Engineer: A lone tyrosine sits among the charged helices of this site on tubulin-specific chaperone A, from flowering plants.

The target is MATIRNLKIKSGTCKRIIKELHSYEKEVEREAAKTADMKEKGADPYDLKQQENVLAESRMMIPDCRKRLEASLADLKGTLELHERFTDLPSHVKKA

The starting antibody Fv is VH: EVQLVESGGGLVQPGGSLRLSCAASGFTVNDYRMNWVRQAPGKGLEWVSWIQRGVNRTYYADSVKGRFTISRDNAKNSLSLQMNSLRDEDTAVYYCARLWDHSIDDDIDVWGQGTTVTVSS VL: DIQMTQSPSSVSASVGDRVTITCRASQGDDDWLAWYQQKPGKAPKFLIYAASLLASGVPSRFSGSGSGTDFTLTISSLQPEDFATYYCLQDEVKPLTFGGGTKVEIK

A model of the two together, with the target as the first chain:
Amino acid sequence: MATIRNLKIKSGTCKRIIKELHSYEKEVEREAAKTADMKEKGADPYDLKQQENVLAESRMMIPDCRKRLEASLADLKGTLELHERFTDLPSHVKKA
Amino acid sequence: EVQLVESGGGLVQPGGSLRLSCAASGFTVNDYRMNWVRQAPGKGLEWVSWIQRGVNRTYYADSVKGRFTISRDNAKNSLSLQMNSLRDEDTAVYYCARLWDHSIDDDIDVWGQGTTVTVSS
Amino acid sequence: DIQMTQSPSSVSASVGDRVTITCRASQGDDDWLAWYQQKPGKAPKFLIYAASLLASGVPSRFSGSGSGTDFTLTISSLQPEDFATYYCLQDEVKPLTFGGGTKVEIK
Repeated sequence: MATIRNLKIKSGTCKRIIKELHSYEKEVEREAAKTADMKEKGADPYDLKQQENVLAESRMMIPDCRKRLEASLADLKGTLELHERFTDLPSHVKKA
Repeated sequence: EVQLVESGGGLVQPGGSLRLSCAASGFTVNDYRMNWVRQAPGKGLEWVSWIQRGVNRTYYADSVKGRFTISRDNAKNSLSLQMNSLRDEDTAVYYCARLWDHSIDDDIDVWGQGTTVTVSS
Repeated sequence: DIQMTQSPSSVSASVGDRVTITCRASQGDDDWLAWYQQKPGKAPKFLIYAASLLASGVPSRFSGSGSGTDFTLTISSLQPEDFATYYCLQDEVKPLTFGGGTKVEIK
């Protein structure tokens, strides 16, 4: 049966999306700090606007990534329910 | 059927510019991380650039930073690579690709046929 | 940047031989690696994703293993259509990095 293999594939995808989400959160922190520093130092208005656009684009990665994670988790949960079998889940799925 | 078709390659002198295009069909480019990959004659594959899905965050190989710009046109469902300040070492076949992305369990990968860029004095 | 060392750079083999290709990354903890096959004049073809998962339509004689820094591609019984160049691709650390390639040639 491909059921256990499917669960491992879907669990792996969830784990990778969680790591991706954390990386975007860190990127947003860096871009927000850069934007705040530019405001404090009175940066050129054009340069500040460009940086604000970068920060806005960086922030949009997070809800997109959360949506993909939610879909991945729902798919994993649905696969588990369909098969009625309990199996050892990878630790990253249990923590999610 | 999913498909990528590159165009815009040609012969250009060092220091010149060229714009590559990539038309996509069968899927929406904005839903995927899209890439340019190149291969110099007789050499291996080199990743060049990607544009992030859903947003305009872009990333570049060190060899092309500051000279190349990747962009996406959602209305045309297409990808572009603007190449400026071209050098002899930029001579290659350029592929537009939807490569495997670590965050998906999709086993679909899409490559174009490639378009040749020759930088020669 | 990550260094990807792919070995061997070439191998001469006969039909029916077992061929093993290795990629080693300078860093990494995960299975974020793909394998590609390329024939002359053609775009690369997807073989393996997430280190060990076969892409659709790929023959079962191909297998992948590894995680972290050491990865292998194995062809259990080489066929005439398998003479090609093989590349690994890592996606764990920016920038994306291909291995240098392994050319599998007829002996």

Analyst: Every structure and outcome here reflects a computed view of the interface, with nothing measured in a lab. Numbering runs sequentially along each chain. Binder residues carry VH or VL, and the others are the target's.

Engineer: Does the design with VH R53D and V55L, in CDR-H2, retain less affinity than the start?

Analyst: Yes, it is predicted to retain less. In the parent, VH R53 lies against R68 despite their like charges, and VH V55 covers M60 and M61. The variant has no reliable placement, so neither mutation can be singled out.

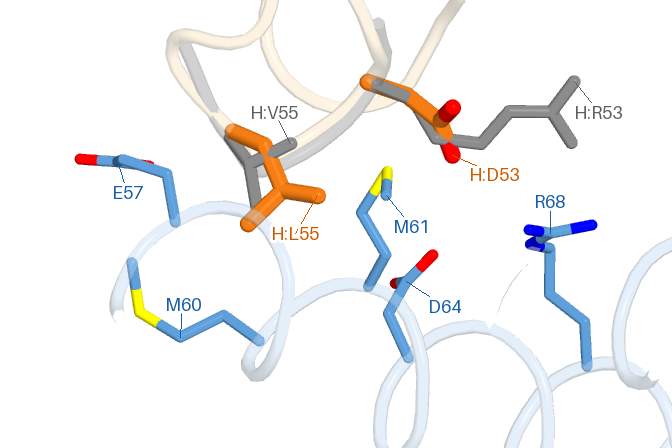
VH R53D and V55L overlaid on the parent's pose near M60, M61, D64 and R68, with old side chains gray, new ones orange and target residues blue. Here and below, any dashes link polar atoms that lie close in one sampled model; the text counts only contacts that most of the models share.

Engineer: Is it correct that VH H102L with VL K94M outperforms the parent?

Analyst: No, it underperforms in the prediction. VH H102, in CDR-H3, rests on R16 with a backbone hydrogen bond, while VL K94 grazes E27. The new pose is too uncertain to explain the drop.

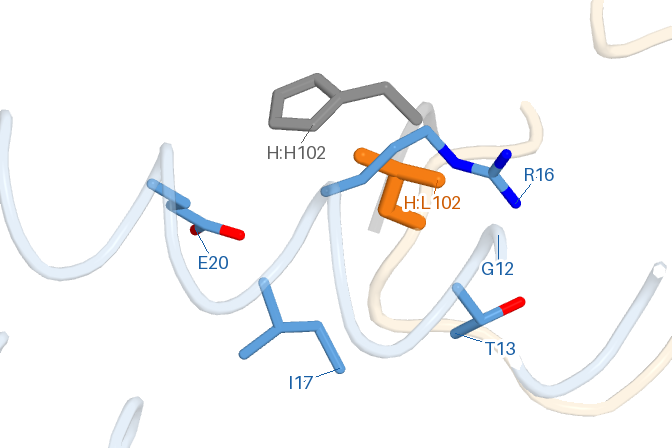
VH H102L overlaid on the parent's pose near T13, R16 and E20.

Engineer: Is VH H102G with VL E92D going to bind worse?

Analyst: No, better, as modelled, and it becomes the parent. The pose shifts: VH G102 makes a backbone hydrogen bond to T13, VL D92 keeps the K19 salt bridge, and VL D91 gains one with R16. Glycine may let the loop resettle, though neither mutation is isolated.

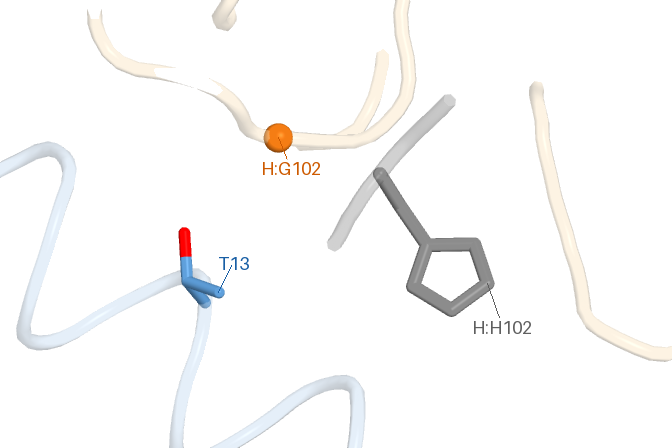
VH H102G near T13, with the old binder overlaid on the new pose.

Engineer: Do VH R53Y, VH R57P and VL W32D leave less affinity?

Analyst: Yes, far less is predicted, and no clear pose emerges. The side chains replaced span the site: VH R53 meets R68, VH R57 pairs with E27 and E31, and VL W32, in CDR-L1, covers G12, T13 and R16.

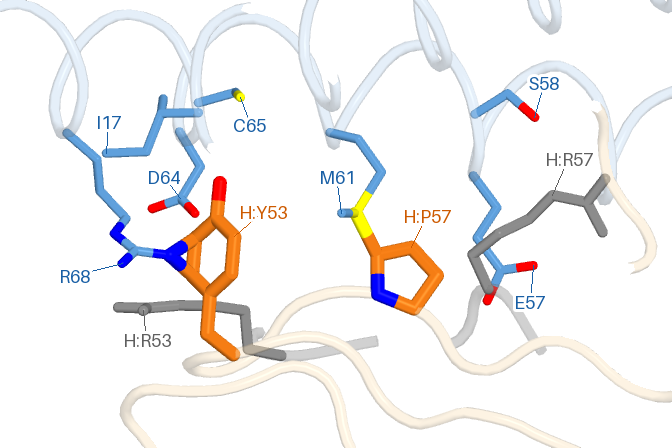
VH R57P and R53Y with S58, M61, D64 and R68.

Engineer: Does VH S103D with VL Y49T outperform the parent?

Analyst: No, predicted performance is on par, so the parent stays. VH S103 only brushes I9, and framework residue VL Y49 hydrogen-bonds to R5. Neither replacement holds a contact, but a new backbone bond between VL L54 and R5 may compensate.

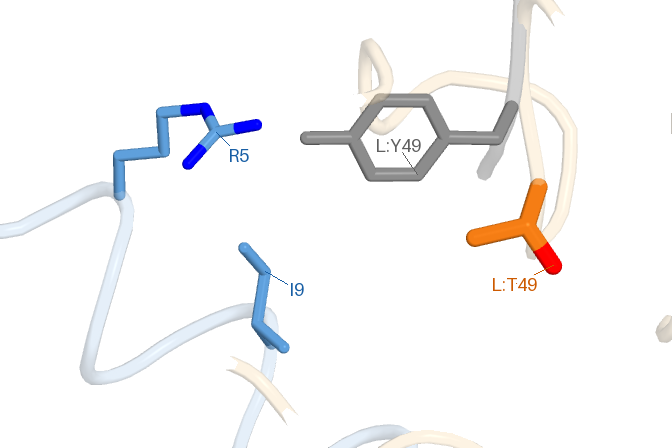
VL Y49T with R5 and I9.

Engineer: Is VL W32E alone going to bind worse?

Analyst: Yes, far worse in the prediction, with no dependable pose. G12 has no side chain, so it probably leaves a flat patch beside T13 and R16 that a broad indole covers and glutamate cannot.

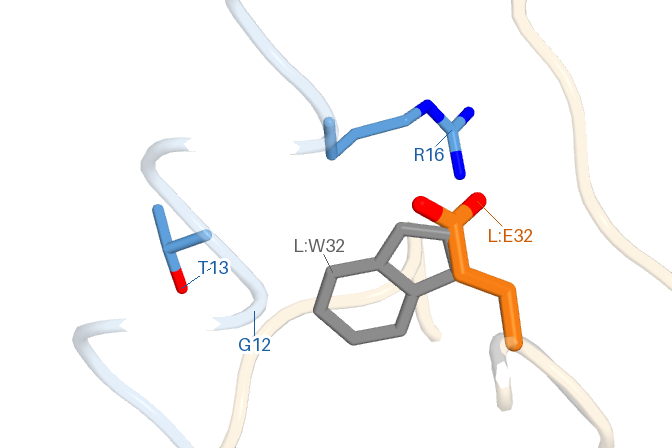
VL W32E overlaid on the parent's pose at G12, T13 and R16.

Engineer: Does VH N56D with VL W32D retain less affinity?

Analyst: Yes, far less, as computed, and its placement is uncertain. The indole is gone again. VH N56 also lies against E57 with a backbone hydrogen bond, so aspartate there might add repulsion.

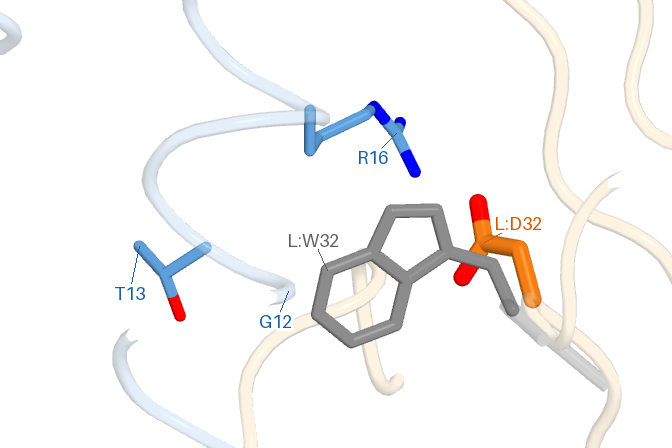
VL W32D overlaid on the parent's pose at G12, T13 and R16.

Engineer: Is it correct that VH V55L, VH N56D and VL W32D together outperform the parent?

Analyst: No, they are predicted to fall far short, without a settled pose. A larger hydrophobe at the position facing M60 and M61 evidently cannot offset the other two mutations.

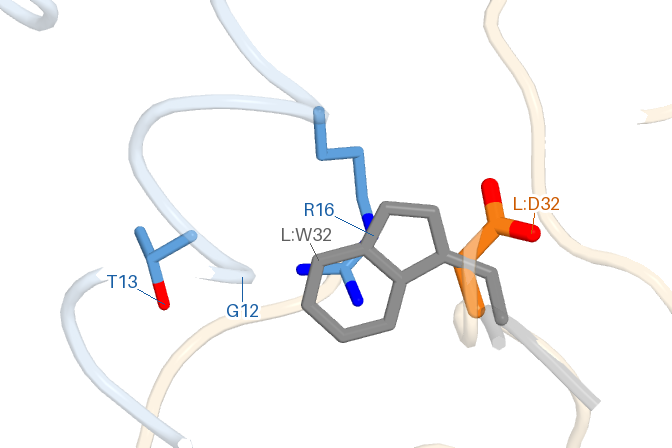
VL W32D with G12, T13 and R16.

Engineer: Is VL P95V, in CDR-L3, going to bind worse?

Analyst: No, it is expected to bind better, and it is carried forward. Neither residue steadily touches the target, but neighboring VL K94 gains a salt bridge with E27, while VH G102 loses its T13 bond. Removing proline may free the loop to reposition that lysine.

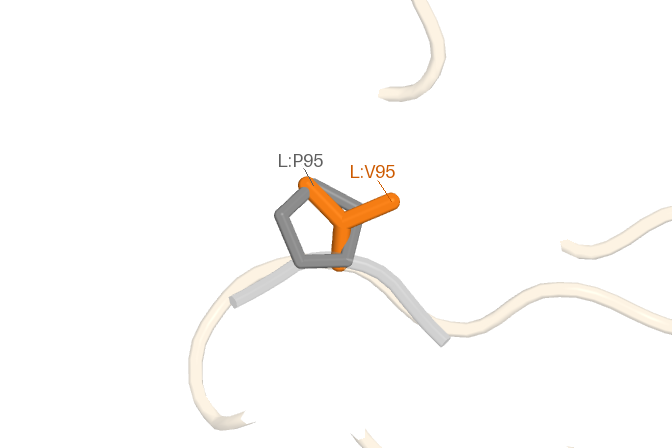
VL P95V, with no target residue close enough to draw.

Engineer: Do VH R53E, G54M and I104R leave less affinity?

Analyst: Yes, far less is predicted. In this parent, VH R53 forms a salt bridge with D64, VH G54 grazes M60, and VH I104 skims I9 and T13. No replacement holds a contact, and the pose shifts, taking VH Q52 off Y24 and M61. Glutamate facing D64 may contribute.

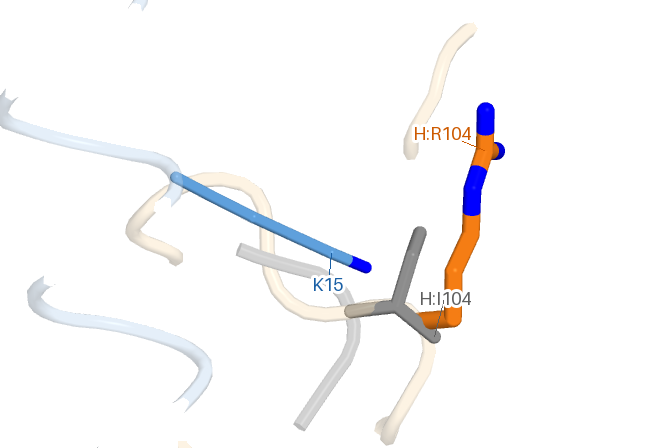
VH I104R near K15, with the old binder overlaid on the new pose.

Engineer: Does the design with VH R53Y, VH N56Y and VL V93K outperform the parent?

Analyst: No, it is modelled as far weaker, with no trustworthy pose. It gives up the charge paired with D64 and adds bulk by E57. VL V93 sits against K19 and E20, where lysine may fit poorly, but the effects cannot be separated.

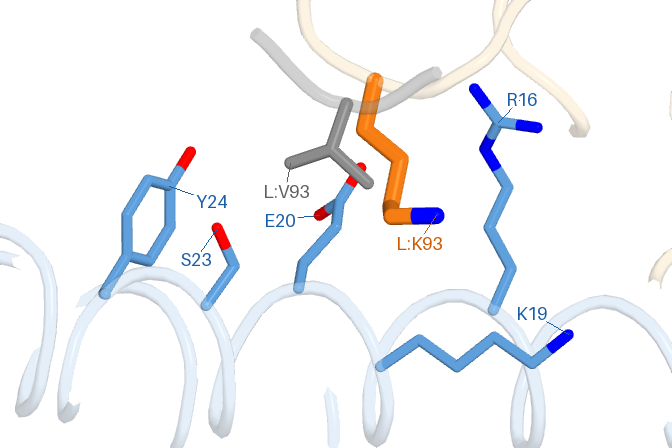
VL V93K with K19, E20 and Y24.

Engineer: Is VH R53T alone going to bind worse?

Analyst: Yes, worse, by prediction. Threonine holds neither D64 nor R68, the pose shifts, and VH Q52 and V55 lose their contacts with Y24, M61 and M60. Arginine's reach to D64 seems to anchor CDR-H2 despite nearby R68.

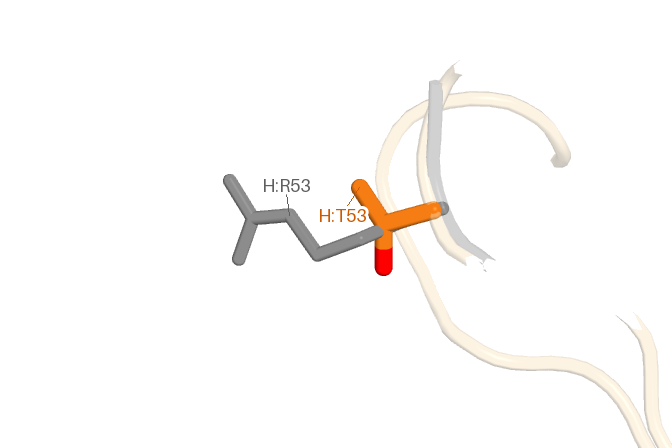
VH R53T, with the old binder overlaid on the new pose and no target residue close enough to draw.

Engineer: Do VH W50Q, Y59A and S103D leave less affinity?

Analyst: Yes, less is expected. VH Y59 rests on E27 and hydrogen-bonds to it, which alanine cannot do, and the light touch of VH W50 on Y24 goes too. VH R57 loses E31, while VH position 103 has no steady contact either way. The aromatics may support this edge of the interface.

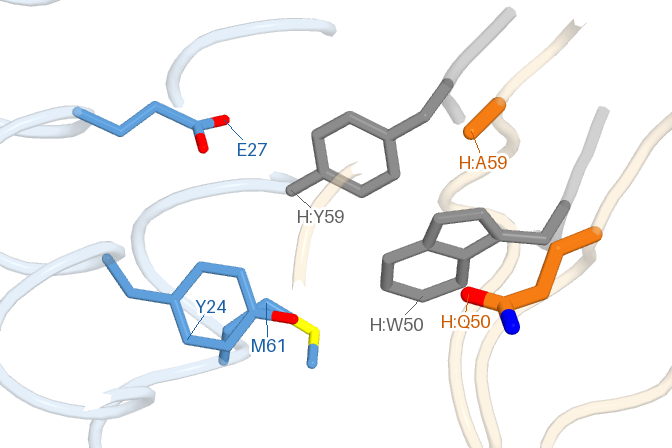
VH Y59A and W50Q with Y24, E27 and M61.

Engineer: Is it correct that VL W32D alone outperforms the parent?

Analyst: No, its predicted binding is far worse. Aspartate forms salt bridges with R16 and K19, but the packing over G12 and R16 disappears, and CDR-H2 loses contacts with M60, E57 and E27. Complementary charge apparently cannot replace the ring's surface.

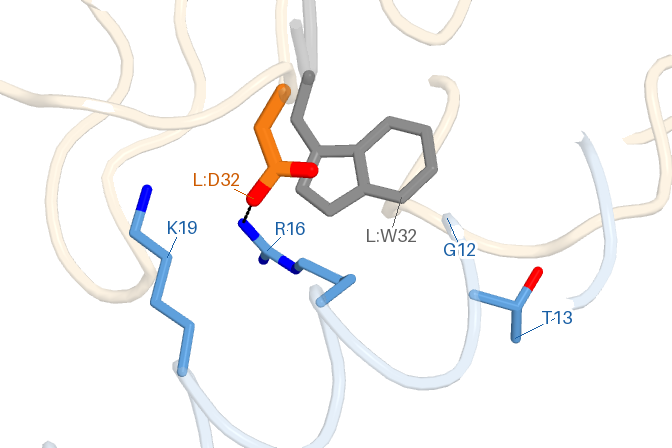
VL W32D with G12, T13, R16 and K19.

Engineer: Is VH V55L with VH R57K going to bind worse?

Analyst: No, better in the prediction, making it the parent. Leucine reaches M60, M61 and D64, where valine meets only M60. Lysine gives up E31, keeps the E27 salt bridge, and adds packing against E57 and a hydrogen bond to S58. VH Q52 trades Y24 for D64. Fuller coverage of the methionines plausibly helps, though the credit belongs to the pair.

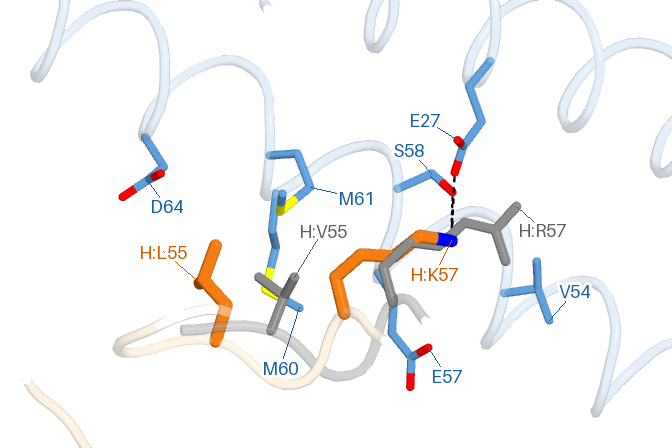
VH R57K and V55L with E27, S58, M60, M61 and D64.

Engineer: Do VH N56K, I104P and D105P leave less affinity?

Analyst: No, this design is predicted to hold more, and all three carry forward. VH K56 lies against E57, which the asparagine only grazes. VH P104 gives up isoleucine's contacts with N6 and I9, while VH P105 gains T13. Lysine may suit the acidic surroundings and the prolines may stiffen CDR-H3, but their shares are unknown.

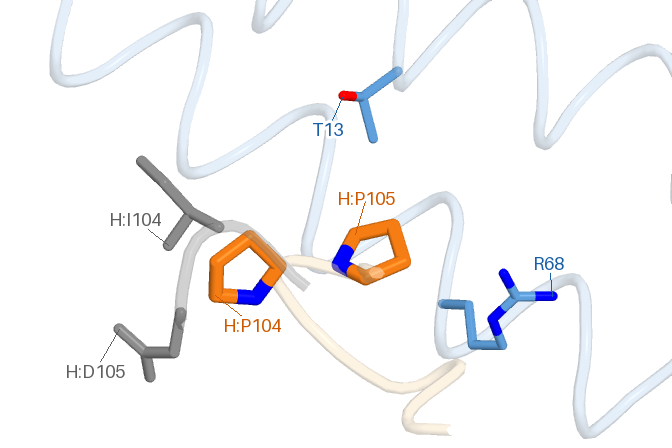
VH I104P and D105P near T13 and R68, with the old binder overlaid on the new pose.

Engineer: Does VH Q52N with VL W32E outperform the parent?

Analyst: No, it is computed to underperform by a wide margin. The shorter VH N52 keeps M61 but loses the D64 hydrogen bond. VL E32 pairs with R16 yet leaves T13, consistent with the other designs that lose tryptophan.

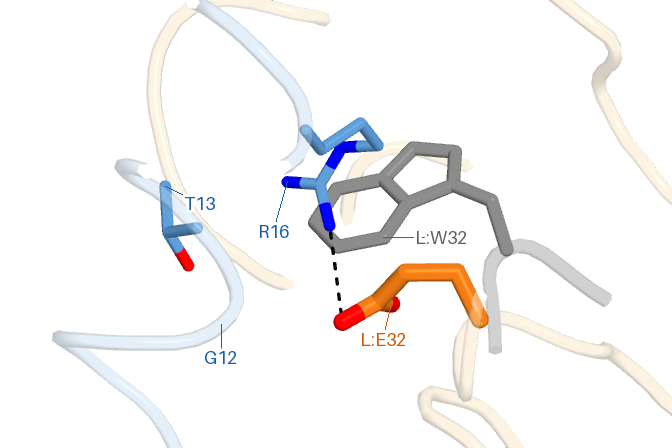
VL W32E with G12, T13 and R16.

Engineer: Which design comes out best overall?

Analyst: The one with VH V55L, N56K, R57K, H102G, I104P and D105P, plus VL E92D and P95V. It is predicted to bind far better than the start, with a confidently modelled interface.

Its sequence is VH: EVQLVESGGGLVQPGGSLRLSCAASGFTVNDYRMNWVRQAPGKGLEWVSWIQRGLKKTYYADSVKGRFTISRDNAKNSLSLQMNSLRDEDTAVYYCARLWDGSPPDDIDVWGQGTTVTVSS VL: DIQMTQSPSSVSASVGDRVTITCRASQGDDDWLAWYQQKPGKAPKFLIYAASLLASGVPSRFSGSGSGTDFTLTISSLQPEDFATYYCLQDDVKVLTFGGGTKVEIK

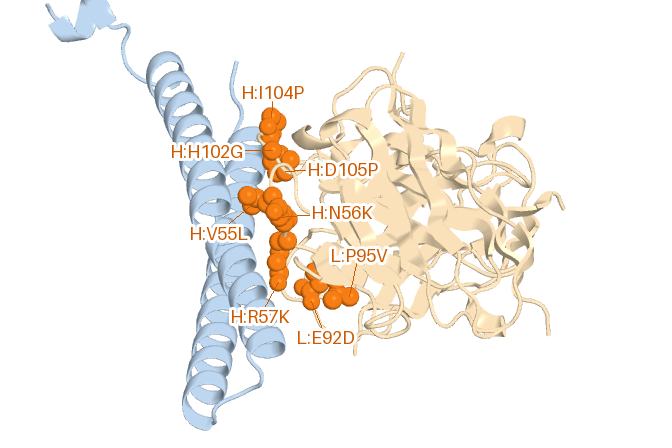
The whole final complex, with the target pale blue, the binder pale orange and side chains that differ from the start as orange spheres.

Engineer: What does this target want from a binder?

Analyst: The predictions favor tryptophan at VL 32 against T13 and R16, with aspartates at VL 29, 30, 91 and 92 meeting R16 and K19. They favor covering M60 and M61 with VH W50, Q52 and L55, while VH R53 reaches D64. Around E27 and E57, they favor lysines at VH 56, VH 57 and VL 94, plus the hydrogen-bonding ring of VH Y59. Valine at VL 95 and the glycine and prolines in CDR-H3 probably help through loop shape.

Many of these preferences rest on combined mutations or contacts alone. The clearest things to avoid, each seen in isolation, are an acid at VL 32 and trading VH R53 for a short, neutral threonine.